# Side-chain changes in a nanobody against a cellobiose PTS IIB component

A phenylalanine, its aromatic ring projecting from a helix, is the most distinctive residue of the site considered here. The target is the cellobiose PTS family porter IIB component from Anaerococcus, and the binder is a 121-residue nanobody (VHH). All structures and outcomes are computed predictions, not measurements.

Target sequence: MKNVMLICNAGMSSSVMAKKTTKFLQEKGEDIQVDATTVASADKVFTSDKYDLILVSPQIRMKFDEFSKKAEKNNKKLAQVPFNAYAPIPSGVEAMAKIVLENI

Starting nanobody: QVQLQESGGGLVQAGGSLRLSCTTSGFTFLRAIDSWFRQAPGEEREFVGAIRDDGGWEDYADSVKGRFTISRDNAKNTFYLQMNSLKTEDTAVYYCARFSIGVDRGDSFVWGQGTQVTVSS

Folding the sequences together gives this model.
Amino acid sequence: MKNVMLICNAGMSSSVMAKKTTKFLQEKGEDIQVDATTVASADKVFTSDKYDLILVSPQIRMKFDEFSKKAEKNNKKLAQVPFNAYAPIPSGVEAMAKIVLENI
Amino acid sequence: QVQLQESGGGLVQAGGSLRLSCTTSGFTFLRAIDSWFRQAPGEEREFVGAIRDDGGWEDYADSVKGRFTISRDNAKNTFYLQMNSLKTEDTAVYYCARFSIGVDRGDSFVWGQGTQVTVSS
């Protein structure tokens, strides 16, 4: 199983998107789990051995350069999520799943 | 009660321009992303573009980059979609939407009712 962490500002929408994206990926036969956490907990994500890909939500796009340095230091894969992949509609879930598959 | 209302849709000739407005009311938020989506007949609703409430970033679908621009007027609680160099492929119902994060860390995604844009050749 591969693990993906979505770093976001806060809120229920990120957990909902993570769950929907996990369901979509697993229905397509991919053994991938997507979870969500906040910027406040981000350092633990980068130093953990658990995560195969880290995603940066559109609300915290300004943190991407900082997180790129952390990802390089910790040999982690990082991708920026565009807002269209964050919309809670079927096309948003499909777009987020595509980003996961392209970057993991 | 939160509301979004689009206006400014209509019929326009290919190569022409049109500006859509989305008037917002009843929102209380720490952060918001204001966006436009569109849906052509028989198609899934698709992303057009988005801007953060402070203007700090914006993003557009590849199909509209360079032709469409989102702007906002916070004093009027309104954001806009300026559409230039319109093509028949831009014919769709256009929806504005707001994603917002409340003071209690709750969030919401709210849609407008939609406005028809028809681009004739």
């Amino acid at each position: 199983m591969k693990n993906v962490m979505l770093i976001c500002n806060a809120g229920m929408s990120s957990s909902v998107m993570a769950k929907k994206t996990t369901k979509f990926l697993q229905e397509k036969g991919e053994d991938i789990q997507v979870d969500a956490t906040t910027v406040a907990s981000a350092d633990k994500v980068f130093t953990s051995d658990k995560y195969d890909l880290i995603l940066v939500s559109p609300q915290i796009r300004m943190k991407f350069d900082e997180f790129s340095k952390k990802a390089e230091k910790n040999n982690k894969k990082l991708a920026q999520v565009p807002f269209n992949a964050y919309a809670p509609i079927p096309s948003g879930v499909e777009a987020m799943a595509k980003i996961v598959l392209e970057n993991i | 009660q939160v509301q979004l209302q689009e206006s400014g849709g209509g019929l326009v000739q290919a190569g022409g321009s049109l500006r859509l407005s989305c008037t917002t009311s009843g929102f209380t938020f720490l952060r918001a992303i204001d966006s436009w989506f569109r849906q052509a007949p028989g198609e899934e609703r698709e992303f057009v573009g988005a801007i953060r409430d402070d203007g700090g970033w914006e993003d557009y679908a590849d199909s509209v980059k360079g032709r469409f621009t989102i702007s906002r007027d916070n004093a009027k609680n309104t954001f806009y979609l300026q559409m230039n160099s319109l093509k028949t492929e831009d014919t769709a119902v256009y929806y504005c939407a707001r994603f917002s994060i409340g003071v209690d860390r709750g969030d919401s995604f709210v849609w407008g009712q939609g406005t028809q844009v028809t681009v004739s050749s």

Numbering runs sequentially along each chain and follows no antibody scheme. Each candidate changes the baseline, the best nanobody so far. The starting design has no reliably predicted placement on the target.

## 1. F99S

Judged against the baseline, the predicted hold of the F99S candidate is about the same. Replacing this CDR3 ring with a small hydroxyl side chain leaves the placement uncertain, and F99 stays.

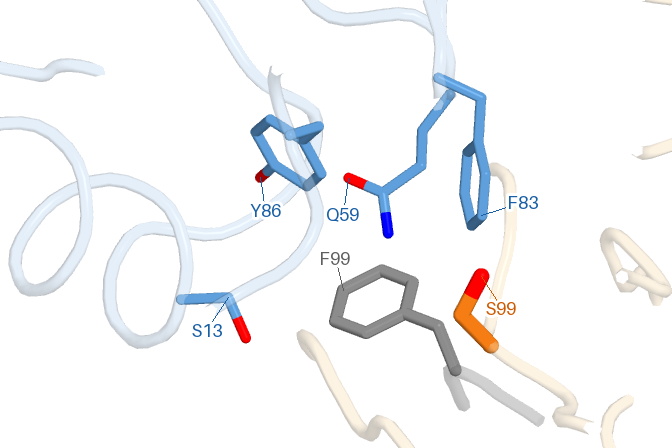
F99S with target S13, Q59, F83 and Y86, showing the old side chain in gray, the new in orange and target residues in blue. Here and below, any dashes link polar atoms that lie close in one sampled model; the description keeps to bonds found in a majority of the models.

## 2. A50L, R52W and I101N

Together, A50L, R52W and I101N leave the modelled hold looser. CDR2 gains hydrophobic bulk and CDR3 a polar amide, but without a dependable pose the loss cannot be traced to any contact or single change.

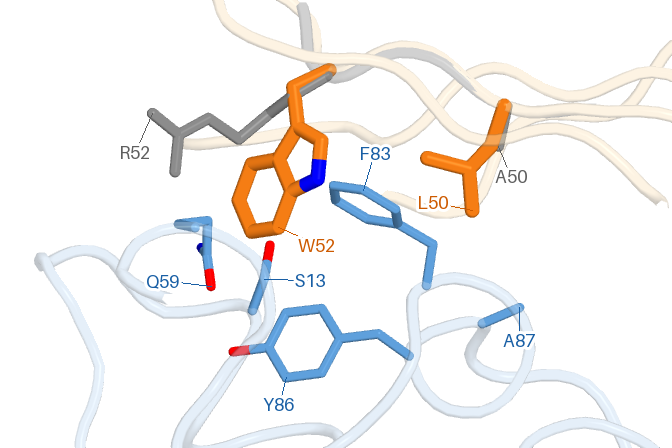
R52W and A50L with target S13, Q59, F83, Y86 and A87, the old binder overlaid on the new pose.

## 3. I33R

Introducing I33R brings a decline in predicted binding. A long, charged side chain replaces a hydrophobic one in CDR1, and neither model is certain enough to explain the result.

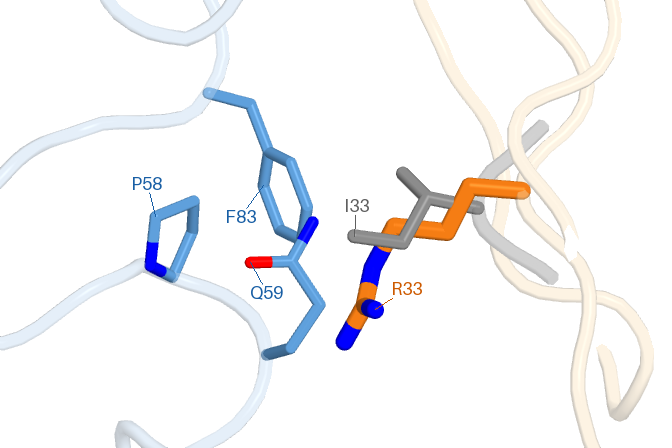
I33R with target P58, Q59 and F83.

## 4. F99L

Relative to the baseline, the F99L candidate has a firmer computed hold. The nanobody now takes a well-defined position, with L99 of CDR3 resting against target Q59, F83 and Y86. Leucine plausibly supplies hydrophobic surface that serine lacks, in a space that phenylalanine fits poorly. F99L is carried forward.

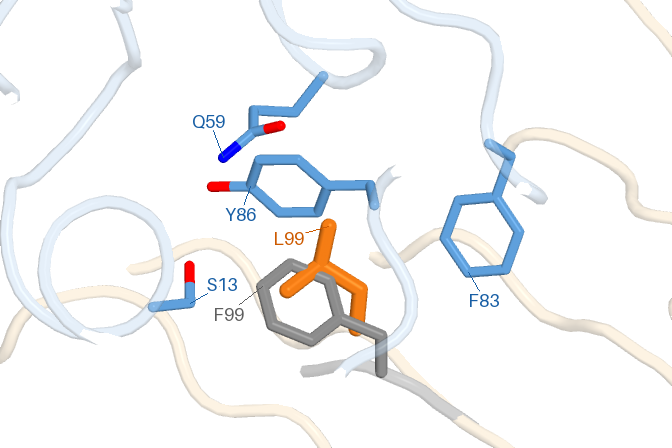
F99L with target S13, Q59, F83 and Y86.

## 5. D107F

D107F loosens the predicted hold. In CDR3, D107 hydrogen-bonds to target Q59, whereas phenylalanine cannot and finds no lasting partner. Binder R45 also loses its packing against target I89.

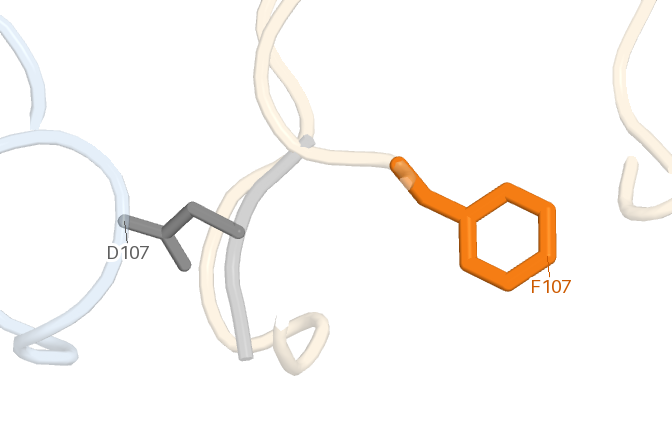
D107F, the old binder overlaid on the new pose, with no target residue near enough to draw.

## 6. R31I, S108F and F109M

Combining R31I, S108F and F109M gives a decline in modelled binding. Previously without stable contacts, positions 31 and 108 now graze the target, I31 at N9 and Q59, and F108 at S13. M109 meets target F83, A87 and P88 as F109 does, but binder R45 parts from target I89. The individual effects cannot be separated.

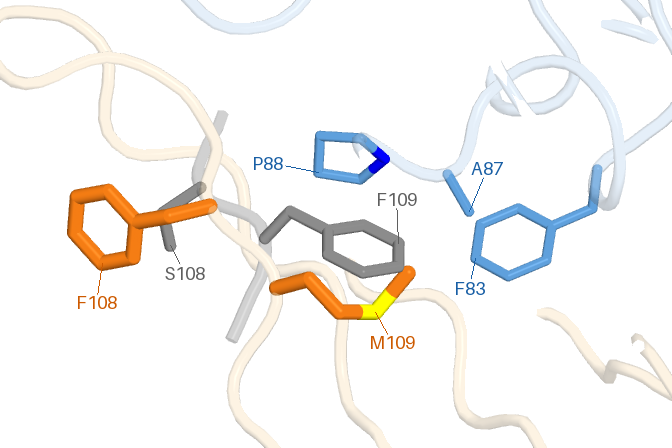
F109M and S108F with target F83, A87 and P88.

## 7. A50G

Compared with the baseline, the A50G candidate is expected to hold more loosely. The methyl group of A50 in CDR2 lies against target F83. Glycine removes that contact, probably leaving a gap beside the ring.

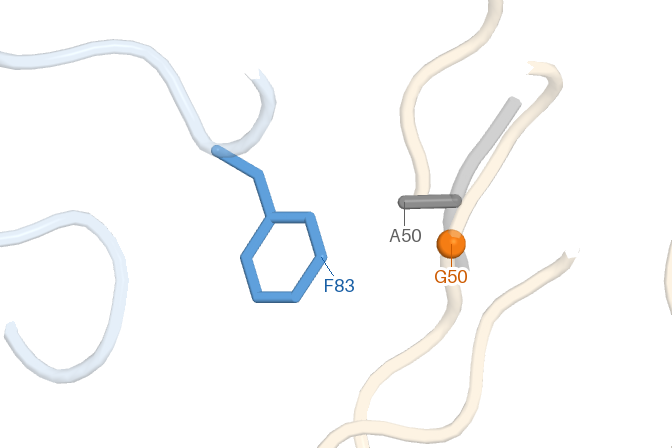
A50G with target F83.

## 8. S35R

S35R leaves the predicted hold far looser. The small S35 of CDR1 sits against target F83, and with arginine the nanobody can no longer be placed reliably. There is probably no room for a long, charged side chain.

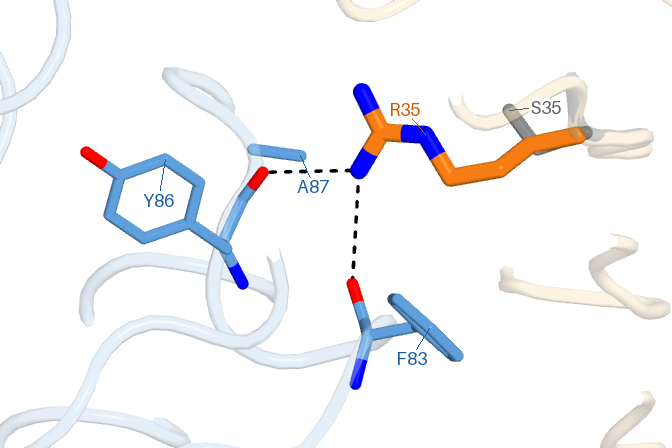
S35R with target F83, Y86 and A87.

## 9. A50E

Introducing A50E produces a steep decline in computed binding. The packing of A50 against target F83 gives way to an uncertain pose. Glutamate presumably crowds the ring and buries a charge, so, given A50G, this position appears to suit a small nonpolar side chain.

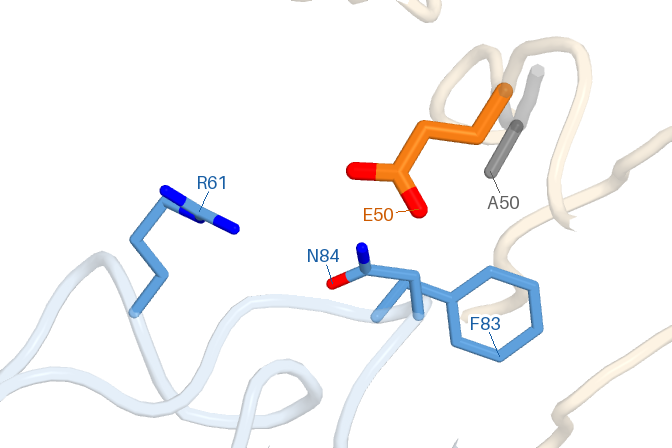
A50E with target R61, F83 and N84.

## 10. D107Q

Against the baseline, the modelled hold of the D107Q candidate is looser. Glutamine keeps the hydrogen bond to target Q59, adds others to A10, S13 and S14, and packs against A10 and S13. As with D107F, however, binder R45 loses target I89. Both replacements may shift the nanobody, at a cost that new local contacts do not repay.

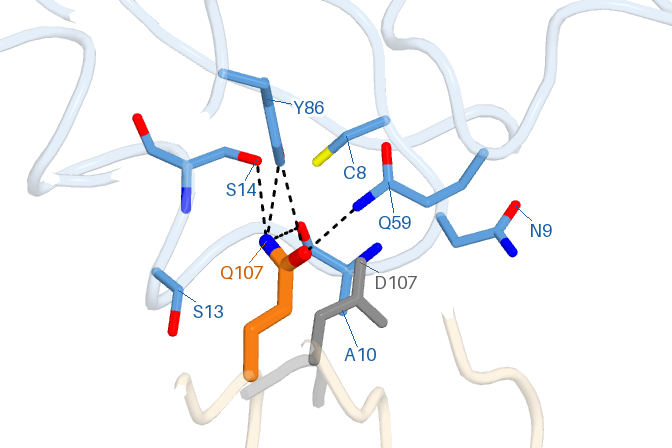
D107Q with target C8, N9, A10, S13, S14, Q59 and Y86.

## 11. S108F

S108F on its own tightens the predicted hold. Neither side chain at this CDR3 position touches the target consistently, so contacts do not explain the gain. S108F joins F99L in the baseline, and the decline in candidate 6 probably reflects the other changes or their combination.

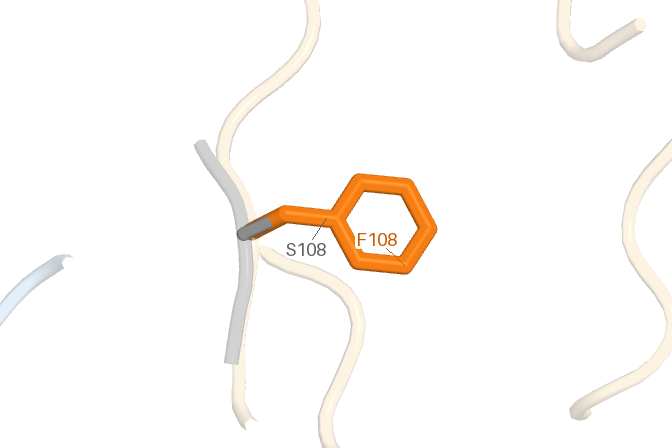
S108F, with no target residue near enough to draw.

## 12. F109V

With F109V comes a large decline in expected binding. F109 of CDR3 spans target F83, A87 and P88, while the valine candidate has no trustworthy placement. Valine is probably too short to cover this nonpolar patch.

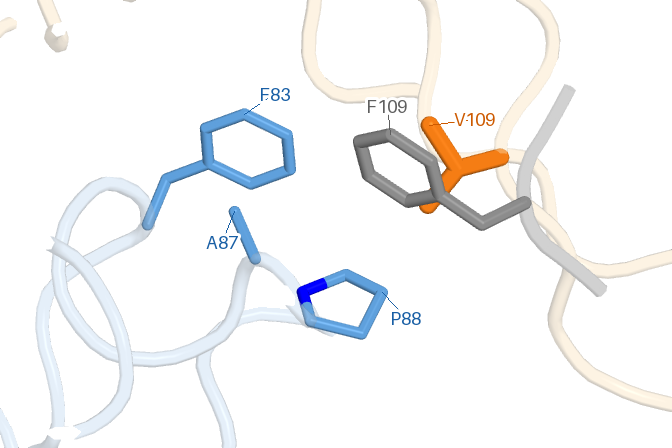
F109V with target F83, A87 and P88.

## 13. R52Y

Judged against the baseline, the R52Y candidate has a firmer predicted hold. R52 of CDR2 only brushes target M62, whereas tyrosine lies against P58, R61 and F83 and hydrogen-bonds to the F83 backbone. Binder R31 gains a hydrogen bond to the target Q59 backbone, although binder W57 leaves F83.

A ring tipped with a hydroxyl seems to suit this partly polar surface, and removing a positive charge near target R61 may help. Tryptophan, tried only with other changes, offers no clean comparison. R52Y is kept.

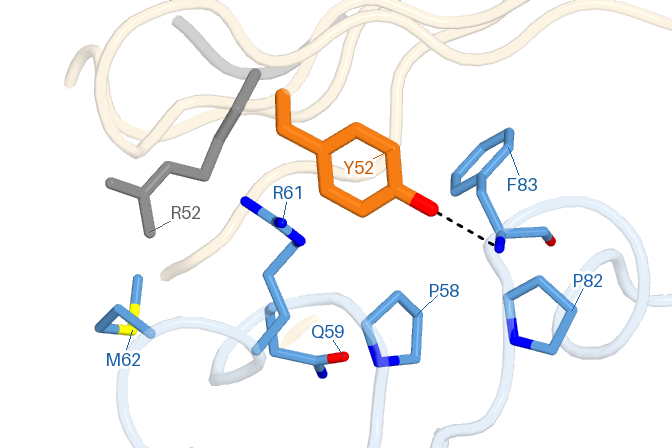
R52Y with target P58, Q59, R61, M62, P82 and F83.

## 14. I33T

I33T leaves the computed hold looser. Isoleucine reaches target P58 and F83, but the smaller, more polar threonine retains only F83. Binder L99 gains packing against target Q59, while binder D107 loses its hydrogen bond there. Taken with I33R, this suggests a preference for a hydrophobic side chain.

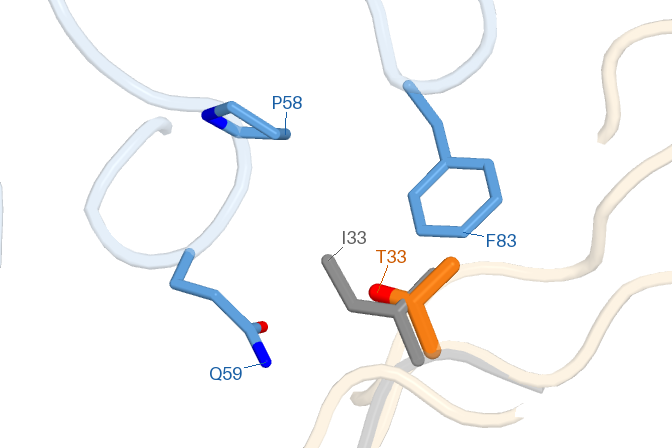
I33T with target P58, Q59 and F83.

## 15. F29Y, D54I and G106P

Introducing F29Y, D54I and G106P yields an improvement in predicted binding. Position 29 in CDR1 still makes no stable contact, and position 106 in CDR3 trades a glancing contact with target A10 for one with G11. In CDR2, I54 keeps the packing against target M62 but gives up the aspartate's salt bridge to target R61.

Binder D59 now forms a salt bridge with R61, binder Y52 hydrogen-bonds to it, and binder W57 meets M62, while binder F109 loses target A87. Isoleucine may suit the nonpolar methionine, and proline may stiffen CDR3, but no change can be credited alone. All three are carried forward.

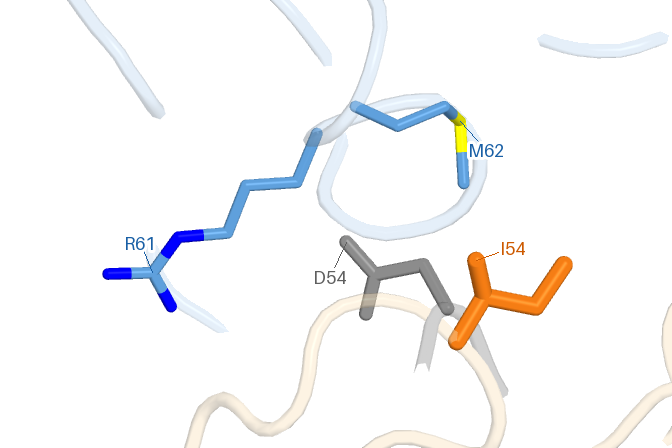
D54I with target R61 and M62.

## 16. L99I

Relative to the baseline, the modelled hold of the L99I candidate is far looser. Isoleucine retains target F83 and Y86 but loses Q59, and binder Y52 loses its hydrogen bond to the F83 backbone. New contacts from binder I33, R45 and F109 to target Q59, S91 and A87, respectively, do not compensate. Since the side chains are isomers, the position of the branch is the likely cause.

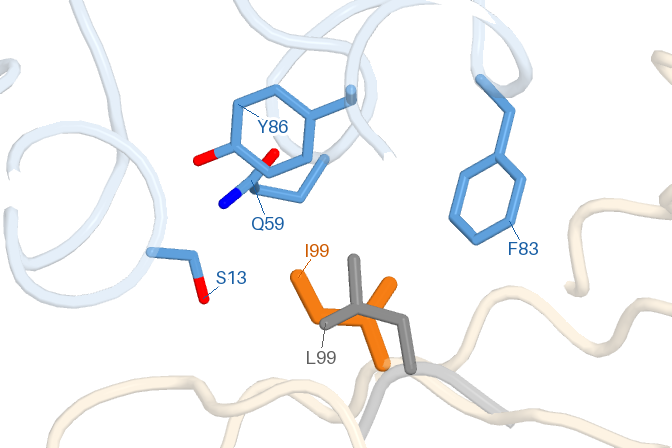
L99I with target S13, Q59, F83 and Y86.

## 17. G102A

G102A loosens the expected hold. Both residues hydrogen-bond through their backbone to target N9, so the contacts offer no explanation. This part of CDR3 may need a conformation that glycine adopts more readily.

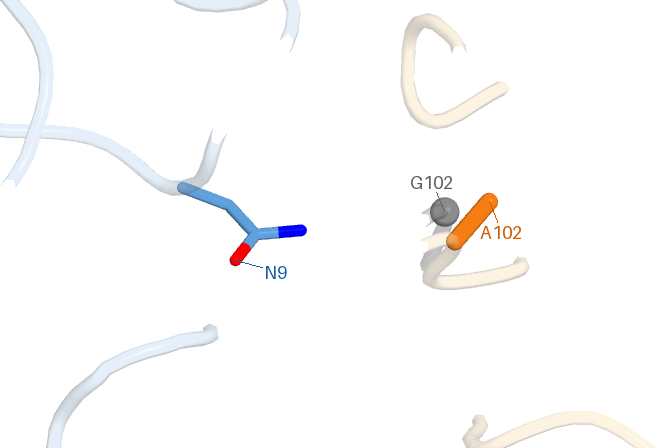
G102A with target N9.

## The final design and what the predictions favor

The best design is candidate 15, which carries F29Y, R52Y, D54I, F99L, G106P and S108F. Its predicted binding is far better than that of the starting nanobody, and its interface is modelled with confidence.

Final nanobody: QVQLQESGGGLVQAGGSLRLSCTTSGFTYLRAIDSWFRQAPGEEREFVGAIYDIGGWEDYADSVKGRFTISRDNAKNTFYLQMNSLKTEDTAVYYCARLSIGVDRPDFFVWGQGTQVTVSS

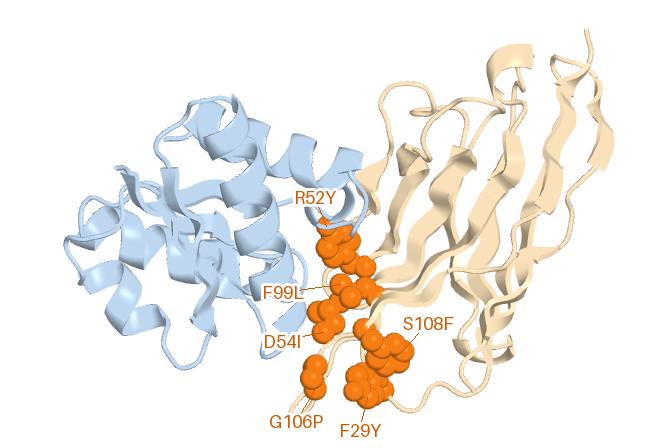
The whole final complex, with the target in pale blue, the binder in pale orange and side chains that differ from the start as orange spheres.

The predictions favor a close-fitting, largely nonpolar pocket around target F83, built from binder I33, S35, F37, F47, A50, L99 and F109. They prefer leucine at 99, hydrophobic bulk at 33 and 109, a small residue at 35 and alanine at 50. Framework F37 and W111 extend this surface to target I89, although neither is varied here.

Around the pocket, the models favor tyrosine at 52, which combines packing with hydrogen bonds to target R61 and the F83 backbone. They also favor aspartate at 107, facing target Q59, and glycine at 102, beside target N9. In the best design, binder I54 and W57 cover target M62, and binder D59 pairs with target R61, though these contributions are not isolated. Phenylalanine at 108 helps without any stable contact.

The changes most to be avoided, by these predictions, are long, charged side chains at 35 or 50, valine at 109 and isoleucine at 99. Neither chemical similarity nor added hydrogen bonds ensure better predicted binding, which appears to depend heavily on the fit around target F83.